# Tuning a minibinder against a DUF1311 protein

The target was a DUF1311 domain-containing protein from Shewanellaceae.

Target sequence: MIKYIVFITCFISLTVQADEIFCDKASNTFQMNQCTKQDMVAADAQLEQYLGKAKQKYQKETNVLAALVHAQKVWVNYRKAQCDAIYEKWSGGTLSGVIYGKCMARLTRERTHSVWEDYLTYMDSTPALLPEPK

Starting binder: MSITETLKEALELVKKHSKNPEIVKSFAEDLEDFLTGEENKFYAFLLISLLEQAASEFEEDPEKREAAEKLREAAEALEEWVKS

The two are predicted to dock like this:
């Protein structure tokens, strides 16, 4: 039973690795867009993990939790507005989806790091609740 | 016709005619994300690419040329929507 759980976890990790290999060989607009989508899905999943842990940590501090949820909603709108601005600055073309999606993924990873730093660390030597995200 | 109605009709054509279950799945997922993501341009770009891919598939079959034309028109409408 324990061996099955470990294999399933490793198998999930290997599927993430296979996606990275596909992206290294993406050569047309469709493949590049799908590669960018996979990267964005990974970035969103990481943010959901860290945000979920932060919500759990502060679940009994109603004002902090409400403020965090509101800040996240505003941040989603900021992410769209900023990537719209980067799209307008970039002159368009067949790579518009890649440019936009890379903007989305970058801002999402930056948000994850901010959530980690602000909510999942401690002022003393207590270990952080999750590793520092990359 | 709204961009949402245009894309929903395109999804039905893709479901009906595509031989690629991965394209059907990706289109449905990206349309859902487009609609729930406040019509984020990222998902619009993904949908444009899928429409063009599916249209290219359909153009290989004379019986699907009308569907291919409709997918090309949907892609053009979405491209105009992105620029508006």

None of these binders was made or tested, so every structure and binding effect here is a prediction.

## Helices 2 and 3

Round 1 put phenylalanine in place of the binder's Ser26 and isoleucine in place of Phe45. The variant was predicted to bind more tightly than the starting design. On helix 2, Ser26 had only grazed the target's Gln34 and Lys37, whereas the new ring lay against Phe22, Phe30 and Gln34, plausibly covering an aromatic patch. On helix 3, Ile45 kept the target's Tyr87 and Tyr100 but gave up Ser96 and Gly97. Hydrogen bonds to the target's Asn33 and Gln34 also appeared. Neither mutation could take sole credit, and the pair became the current lead.

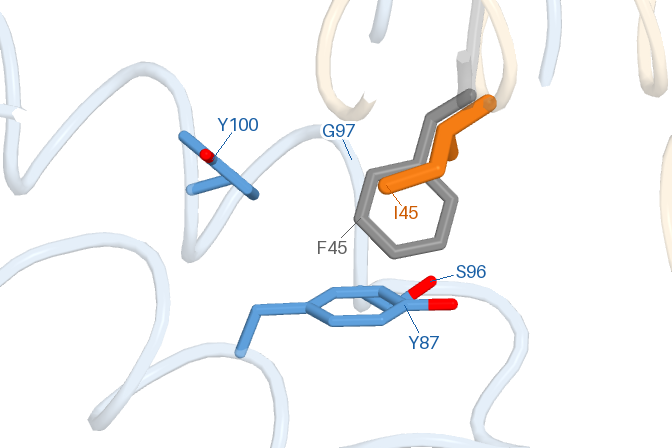
Isoleucine (orange) in place of Phe45 (gray), with the target's Tyr87, Ser96, Gly97 and Tyr100 in blue. Each close-up shows one of several predicted models, with close polar atoms joined by dashes; the text counts only contacts that most of the models share.

Round 2 tried glutamine in place of Glu22. Its computed affinity came out about even with the current lead, which stayed. Contact with the target's Phe22 became fainter, but Glu22 had formed no salt bridge, so its charge seemed dispensable.

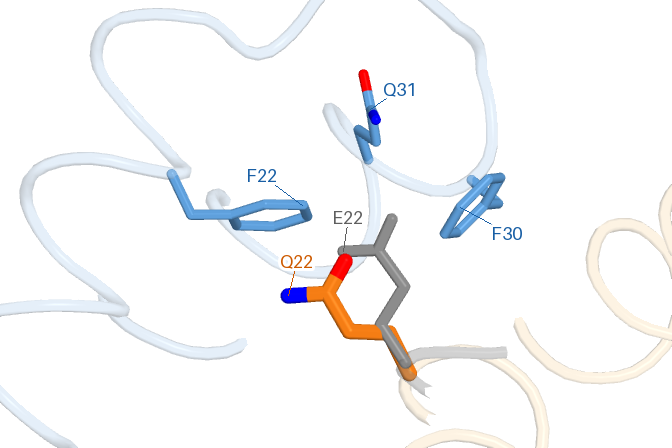
Glutamine in place of Glu22, near the target's Phe22, Phe30 and Gln31.

## The loop and helix 3

Round 3 put arginine in place of Glu39 and valine in place of Phe42. The bottom line was far poorer predicted binding. Glu39, in the loop before helix 3, had rested on the target's Lys80 and Met104, and Phe42 on Lys37, Met40, Tyr100 and Gly101. The variant could not be placed reliably, leaving no new contacts to compare.

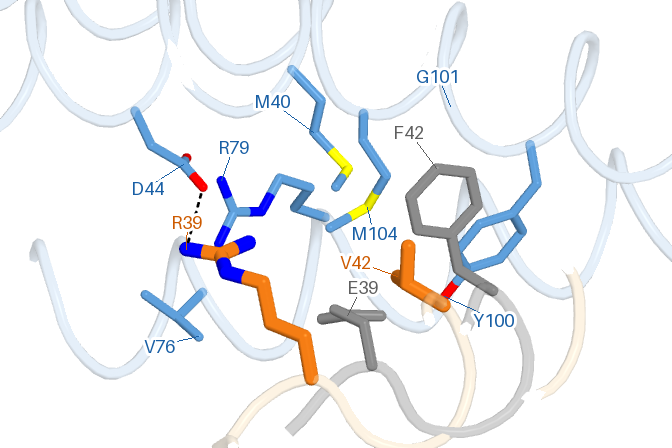
Arginine in place of Glu39 and valine in place of Phe42, with target residues including Met40, Arg79, Tyr100 and Met104.

Round 4 tested valine in place of Phe42 alone. Modelled affinity was sharply reduced, again without a dependable bound structure. This mutation was therefore enough to cause a large loss, probably because valine was too short to fill the space between the target's Met40 and Tyr100.

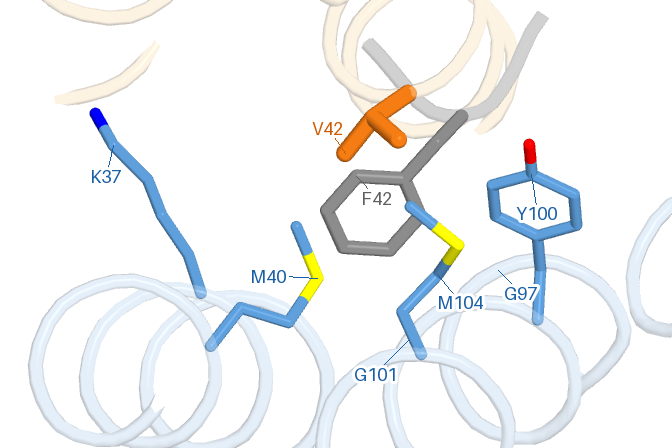
Valine in place of Phe42, among target residues including Lys37, Met40, Tyr100 and Gly101.

With asparagine in place of Asp30 and isoleucine in place of Tyr43 in round 5, the binder's hold was expected to loosen greatly. Asp30 had made a hydrogen bond to the target's Gln34 and a salt bridge to Lys37, on which the binder's Tyr43 also leaned. No trustworthy complex emerged, and losing either the charge or the ring could have been responsible.

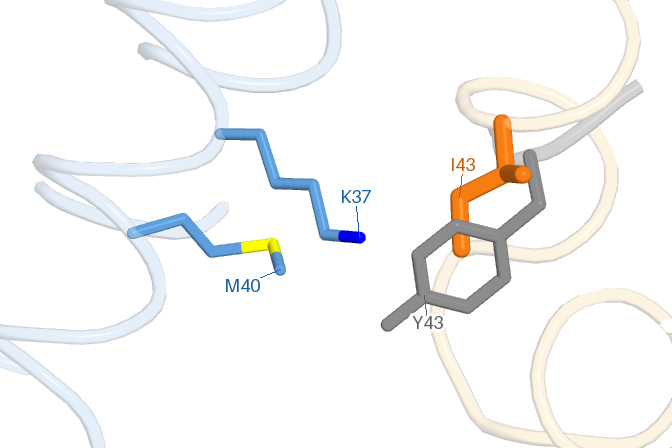
Isoleucine in place of Tyr43, overlaid on the earlier design's pose beside the target's Lys37 and Met40.

Round 6 examined tyrosine in place of Phe42 and isoleucine in place of Val82, and the result was a predicted gain in binding. Tyr42 kept an aromatic ring against the target's Met40, Tyr100 and Gly101, though no longer Lys37. On helix 4, Ile82 met the target's Tyr87 just as valine had. These similar contacts did not explain the gain, and both mutations joined the current lead.

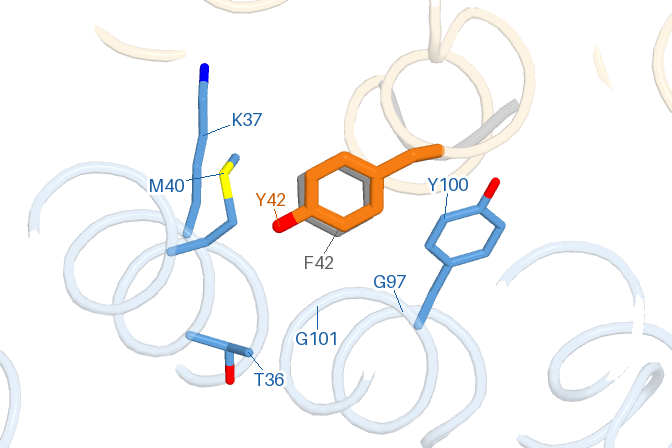
Tyrosine in place of Phe42, with target residues including Lys37, Met40, Tyr100 and Gly101.

Round 7 introduced tryptophan in place of Asn20 and glutamine in place of Glu39. The variant was predicted to bind less tightly than the current lead. Asn20 had brushed the target's Phe30 and Glu39 had lain against Met104, but neither replacement found a lasting partner. The binder's Lys41 also left the target's Tyr87, and a new hydrogen bond from Asn40 to the target's Tyr100 apparently did not compensate.

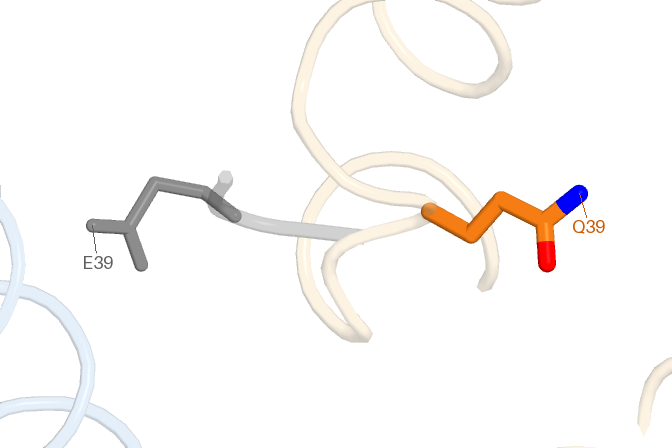
Glutamine in place of Glu39, with the old binder overlaid on the new pose.

Round 8 put aspartate in place of Glu22 and phenylalanine in place of Glu38. Computed affinity came out roughly level, and neither was kept. Phe38 settled against the target's Val76, Asn77 and Lys80, which glutamate had only skimmed, while the shorter Asp22 lost the target's Phe22. The effects may have cancelled, or both may have been small.

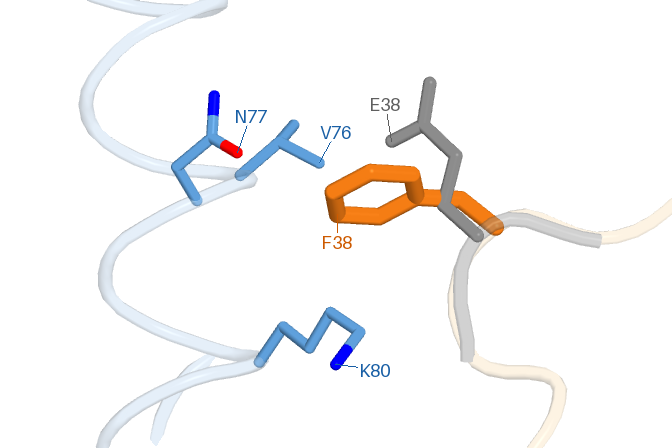
Phenylalanine in place of Glu38, beside the target's Val76, Asn77 and Lys80.

Round 9 tried alanine in place of Glu38 and tyrosine in place of Ser49. The upshot was much poorer predicted binding. Position 38 remained marginal. Ser49 had touched the target's Phe30 and hydrogen-bonded to Asn33, whereas tyrosine reached Thr29 and Thr94 and bonded to the backbone of Gly93 and Thr94. The binder's Phe26 also lost the target's Phe22, suggesting that the bulky tyrosine disturbed the fit despite its new bonds.

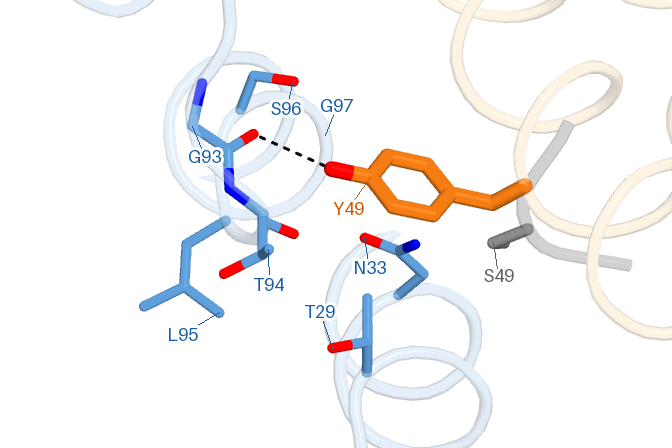
Tyrosine in place of Ser49, with target residues including Thr29, Asn33, Gly93 and Thr94.

Round 10 put isoleucine in place of Tyr43 and asparagine in place of Leu46. Modelled affinity fell steeply, and the binder's placement became uncertain. Tyr43 had lightly touched the target's Lys37 and Met40, while Leu46 had offered Asn33 and Lys37 a nonpolar surface that asparagine lacks. Ile43 had also featured in round 5, making it a suspect, but it was not tested alone.

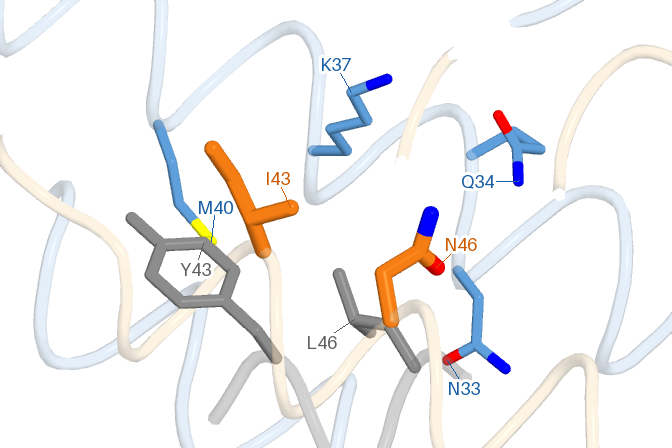
Isoleucine in place of Tyr43 and asparagine in place of Leu46, by the target's Asn33, Gln34, Lys37 and Met40.

## The target's Phe30 and the rim of the interface

With alanine in place of Leu50 in round 11, the binder's hold was expected to tighten. Alanine still touched the target's Phe30, while the binder's Gln53 gained a hydrogen bond to the target's Asn28, and Tyr42 regained the target's Lys37. The smaller side chain probably let helix 3 sit more snugly. This variant became the current lead.

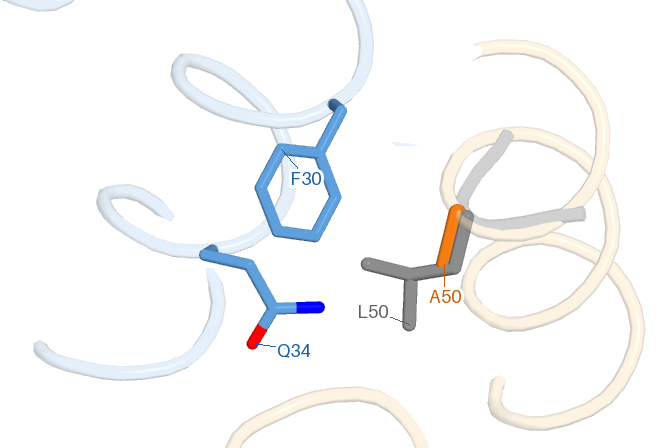
Alanine in place of Leu50, next to the target's Phe30 and Gln34.

Round 12 paired glutamine in place of Glu22 with leucine in place of Phe58. The variant was predicted to bind about as well as the current lead and was not adopted. Gln22 traded the target's Phe22 for a hydrogen bond to the backbone of its Glu20. The binder's Phe26 moved from the target's Phe22 to Ile21, and Asp33 lost its salt bridge to the target's Lys37. Neither residue at position 58 made a lasting contact.

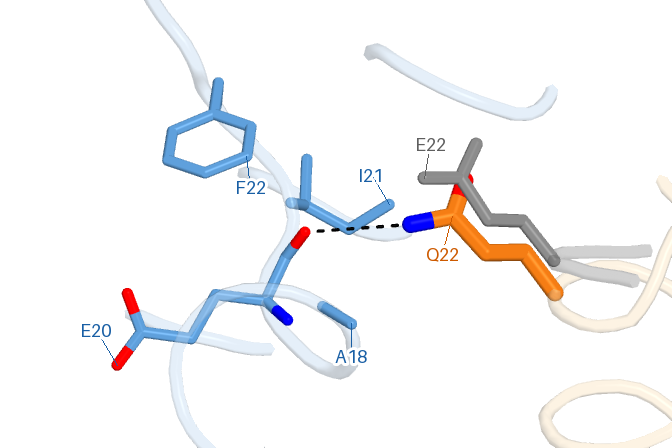
Glutamine in place of Glu22, with the target's Ala18, Glu20, Ile21 and Phe22.

Round 13 put arginine in place of Glu38. Computed affinity came out about even, so the current lead stood. Both side chains merely grazed the target's Val76 and Lys80, which likely explained why reversing the charge mattered so little.

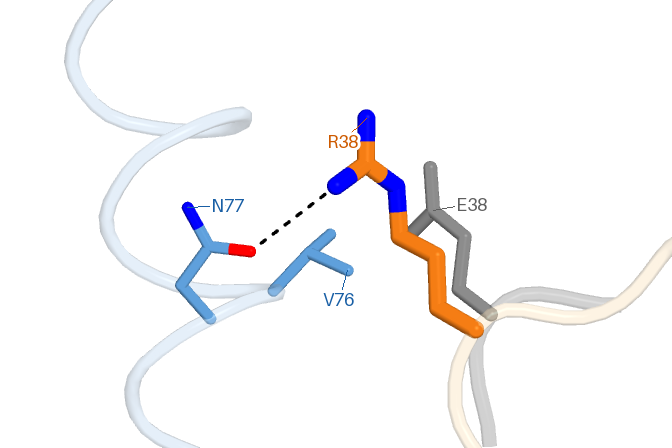
Arginine in place of Glu38, near the target's Val76 and Asn77.

Round 14 combined glutamine in place of Glu22 with valine in place of Asn40. The bottom line was far weaker predicted binding. The binder shifted, losing its contacts with the target's Phe22 and the salt bridge from Asp33 to the target's Lys37. Since Gln22 had been tolerated before, suspicion fell on Val40, although neither it nor Asn40 held steady contact with the target. Asparagine often stabilizes the start of a helix, so the effect may have been structural.

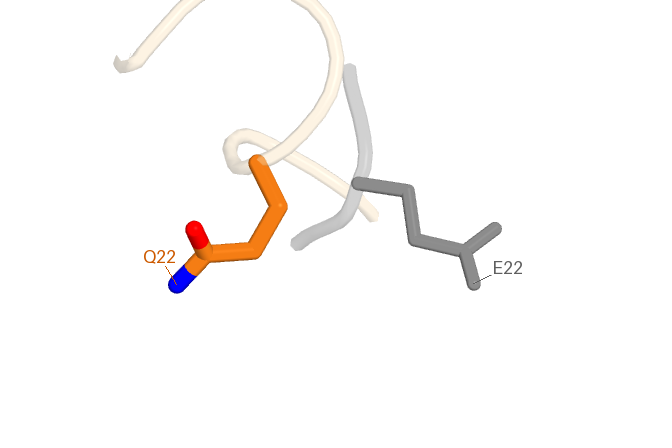
Glutamine in place of Glu22, with the old binder superimposed on the new pose.

## Along the target's Phe22, Lys37 and Asn28

Round 15 put valine in place of both Ile23 and Phe26. Modelled affinity was reduced. Both positions still met the target's Phe30, and Val26 kept Gln34, but the target's Phe22 lost contact with binder positions 22 and 26. Valine probably lacked the ring's reach, though the two mutations were not separated.

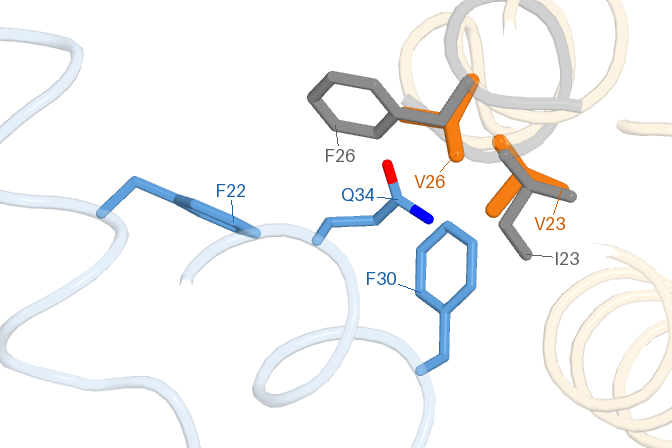
Valine in place of Ile23 and Phe26, facing the target's Phe22, Phe30 and Gln34.

With asparagine in place of Asp33 and aspartate in place of Glu39 in round 16, the binder's grip was expected to stay about the same, and neither was kept. Position 33 lost its salt bridge to the target's Lys37, but the binder's Glu29 formed one instead, perhaps compensating. Asp39 let go of the target's Lys80 while preserving the salt bridge to Arg79 and the contact with Met104.

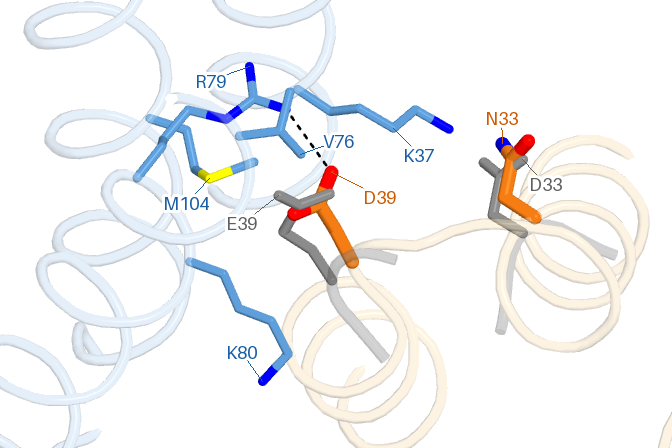
Asparagine in place of Asp33 and aspartate in place of Glu39, with target residues including Lys37, Arg79, Lys80 and Met104.

Round 17 examined histidine in place of Glu22 and tyrosine in place of Glu29, and the result was a predicted loss in binding. His22 still lay against the target's Phe22, and Tyr29, like glutamate, only brushed the target's Lys37. The contacts offered no explanation.

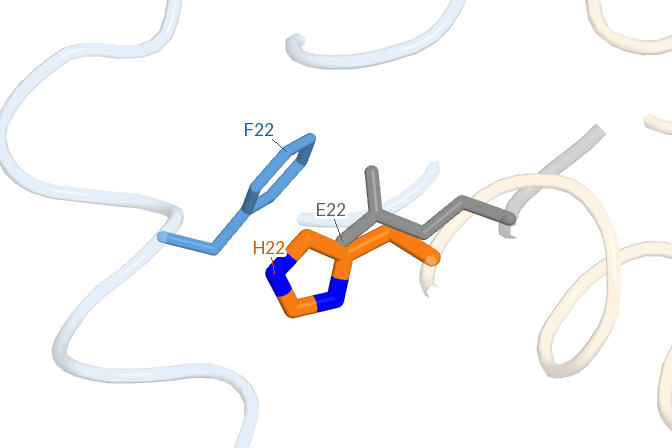
Histidine in place of Glu22, beside the target's Phe22.

Round 18 put asparagine in place of Gln53. The variant was predicted to bind less tightly than the current lead. Asn53 still touched the target's Phe30 but lost the hydrogen bond to Asn28, presumably because it was one carbon shorter. The binder's Glu22 and Tyr42 also slipped off the target's Phe22 and Lys37, respectively.

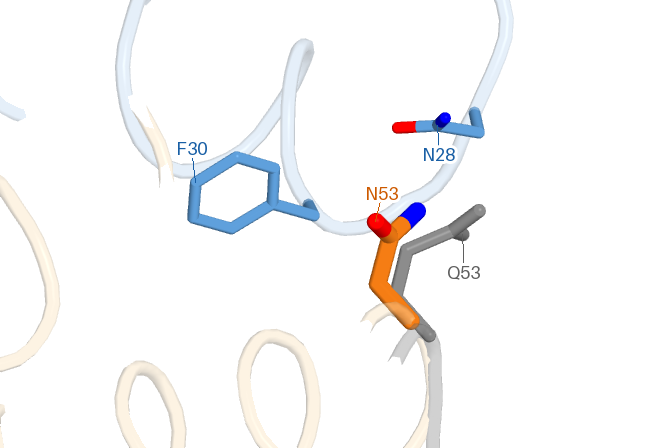
Asparagine in place of Gln53, with the target's Asn28 and Phe30.

## The whole interface

The best design came from round 11. It carried Phe26, Tyr42, Ile45, Ala50 and Ile82, and was predicted to bind far better than the start, with a confidently modelled interface.

Final binder: MSITETLKEALELVKKHSKNPEIVKFFAEDLEDFLTGEENKYYAILLISALEQAASEFEEDPEKREAAEKLREAAEALEEWIKS

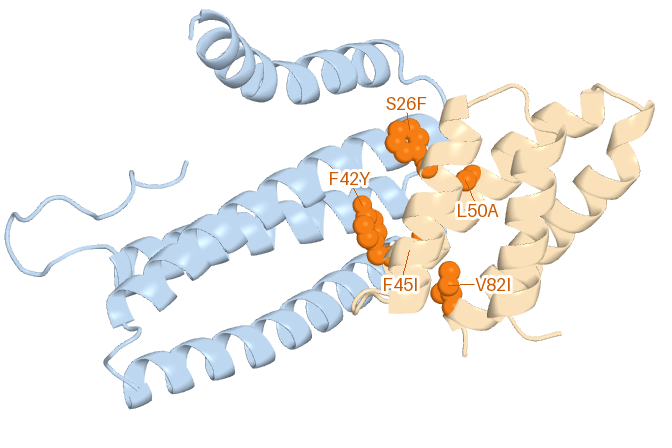
The final complex, with the target pale blue, the binder pale orange and the side chains changed from the start as orange spheres.

The predictions favored aromatic anchors at binder positions 42 and 26: tyrosine or phenylalanine between the target's Met40 and Tyr100, and phenylalanine across its Phe22 and Phe30. Along helix 3, they favored a small alanine at 50 and a glutamine at 53 long enough to reach the target's Asn28. The best design also had nonpolar Ile45 and Leu46, aromatic Tyr43 and a small, hydrogen-bonding Ser49, though these positions were only tested in paired mutations. Acidic side chains at 30 and 33 faced the target's Lys37, and one at 39 faced its Arg79. Positions 22, 33 and 38 tolerated some change.

The predictions argued most directly against shrinking position 42 to valine or shortening Gln53. Less certainly, they disfavored valine at 23, 26 or 40, isoleucine at 43, a polar residue at 46, bulk at 49, and removing the charge at 30 or 39.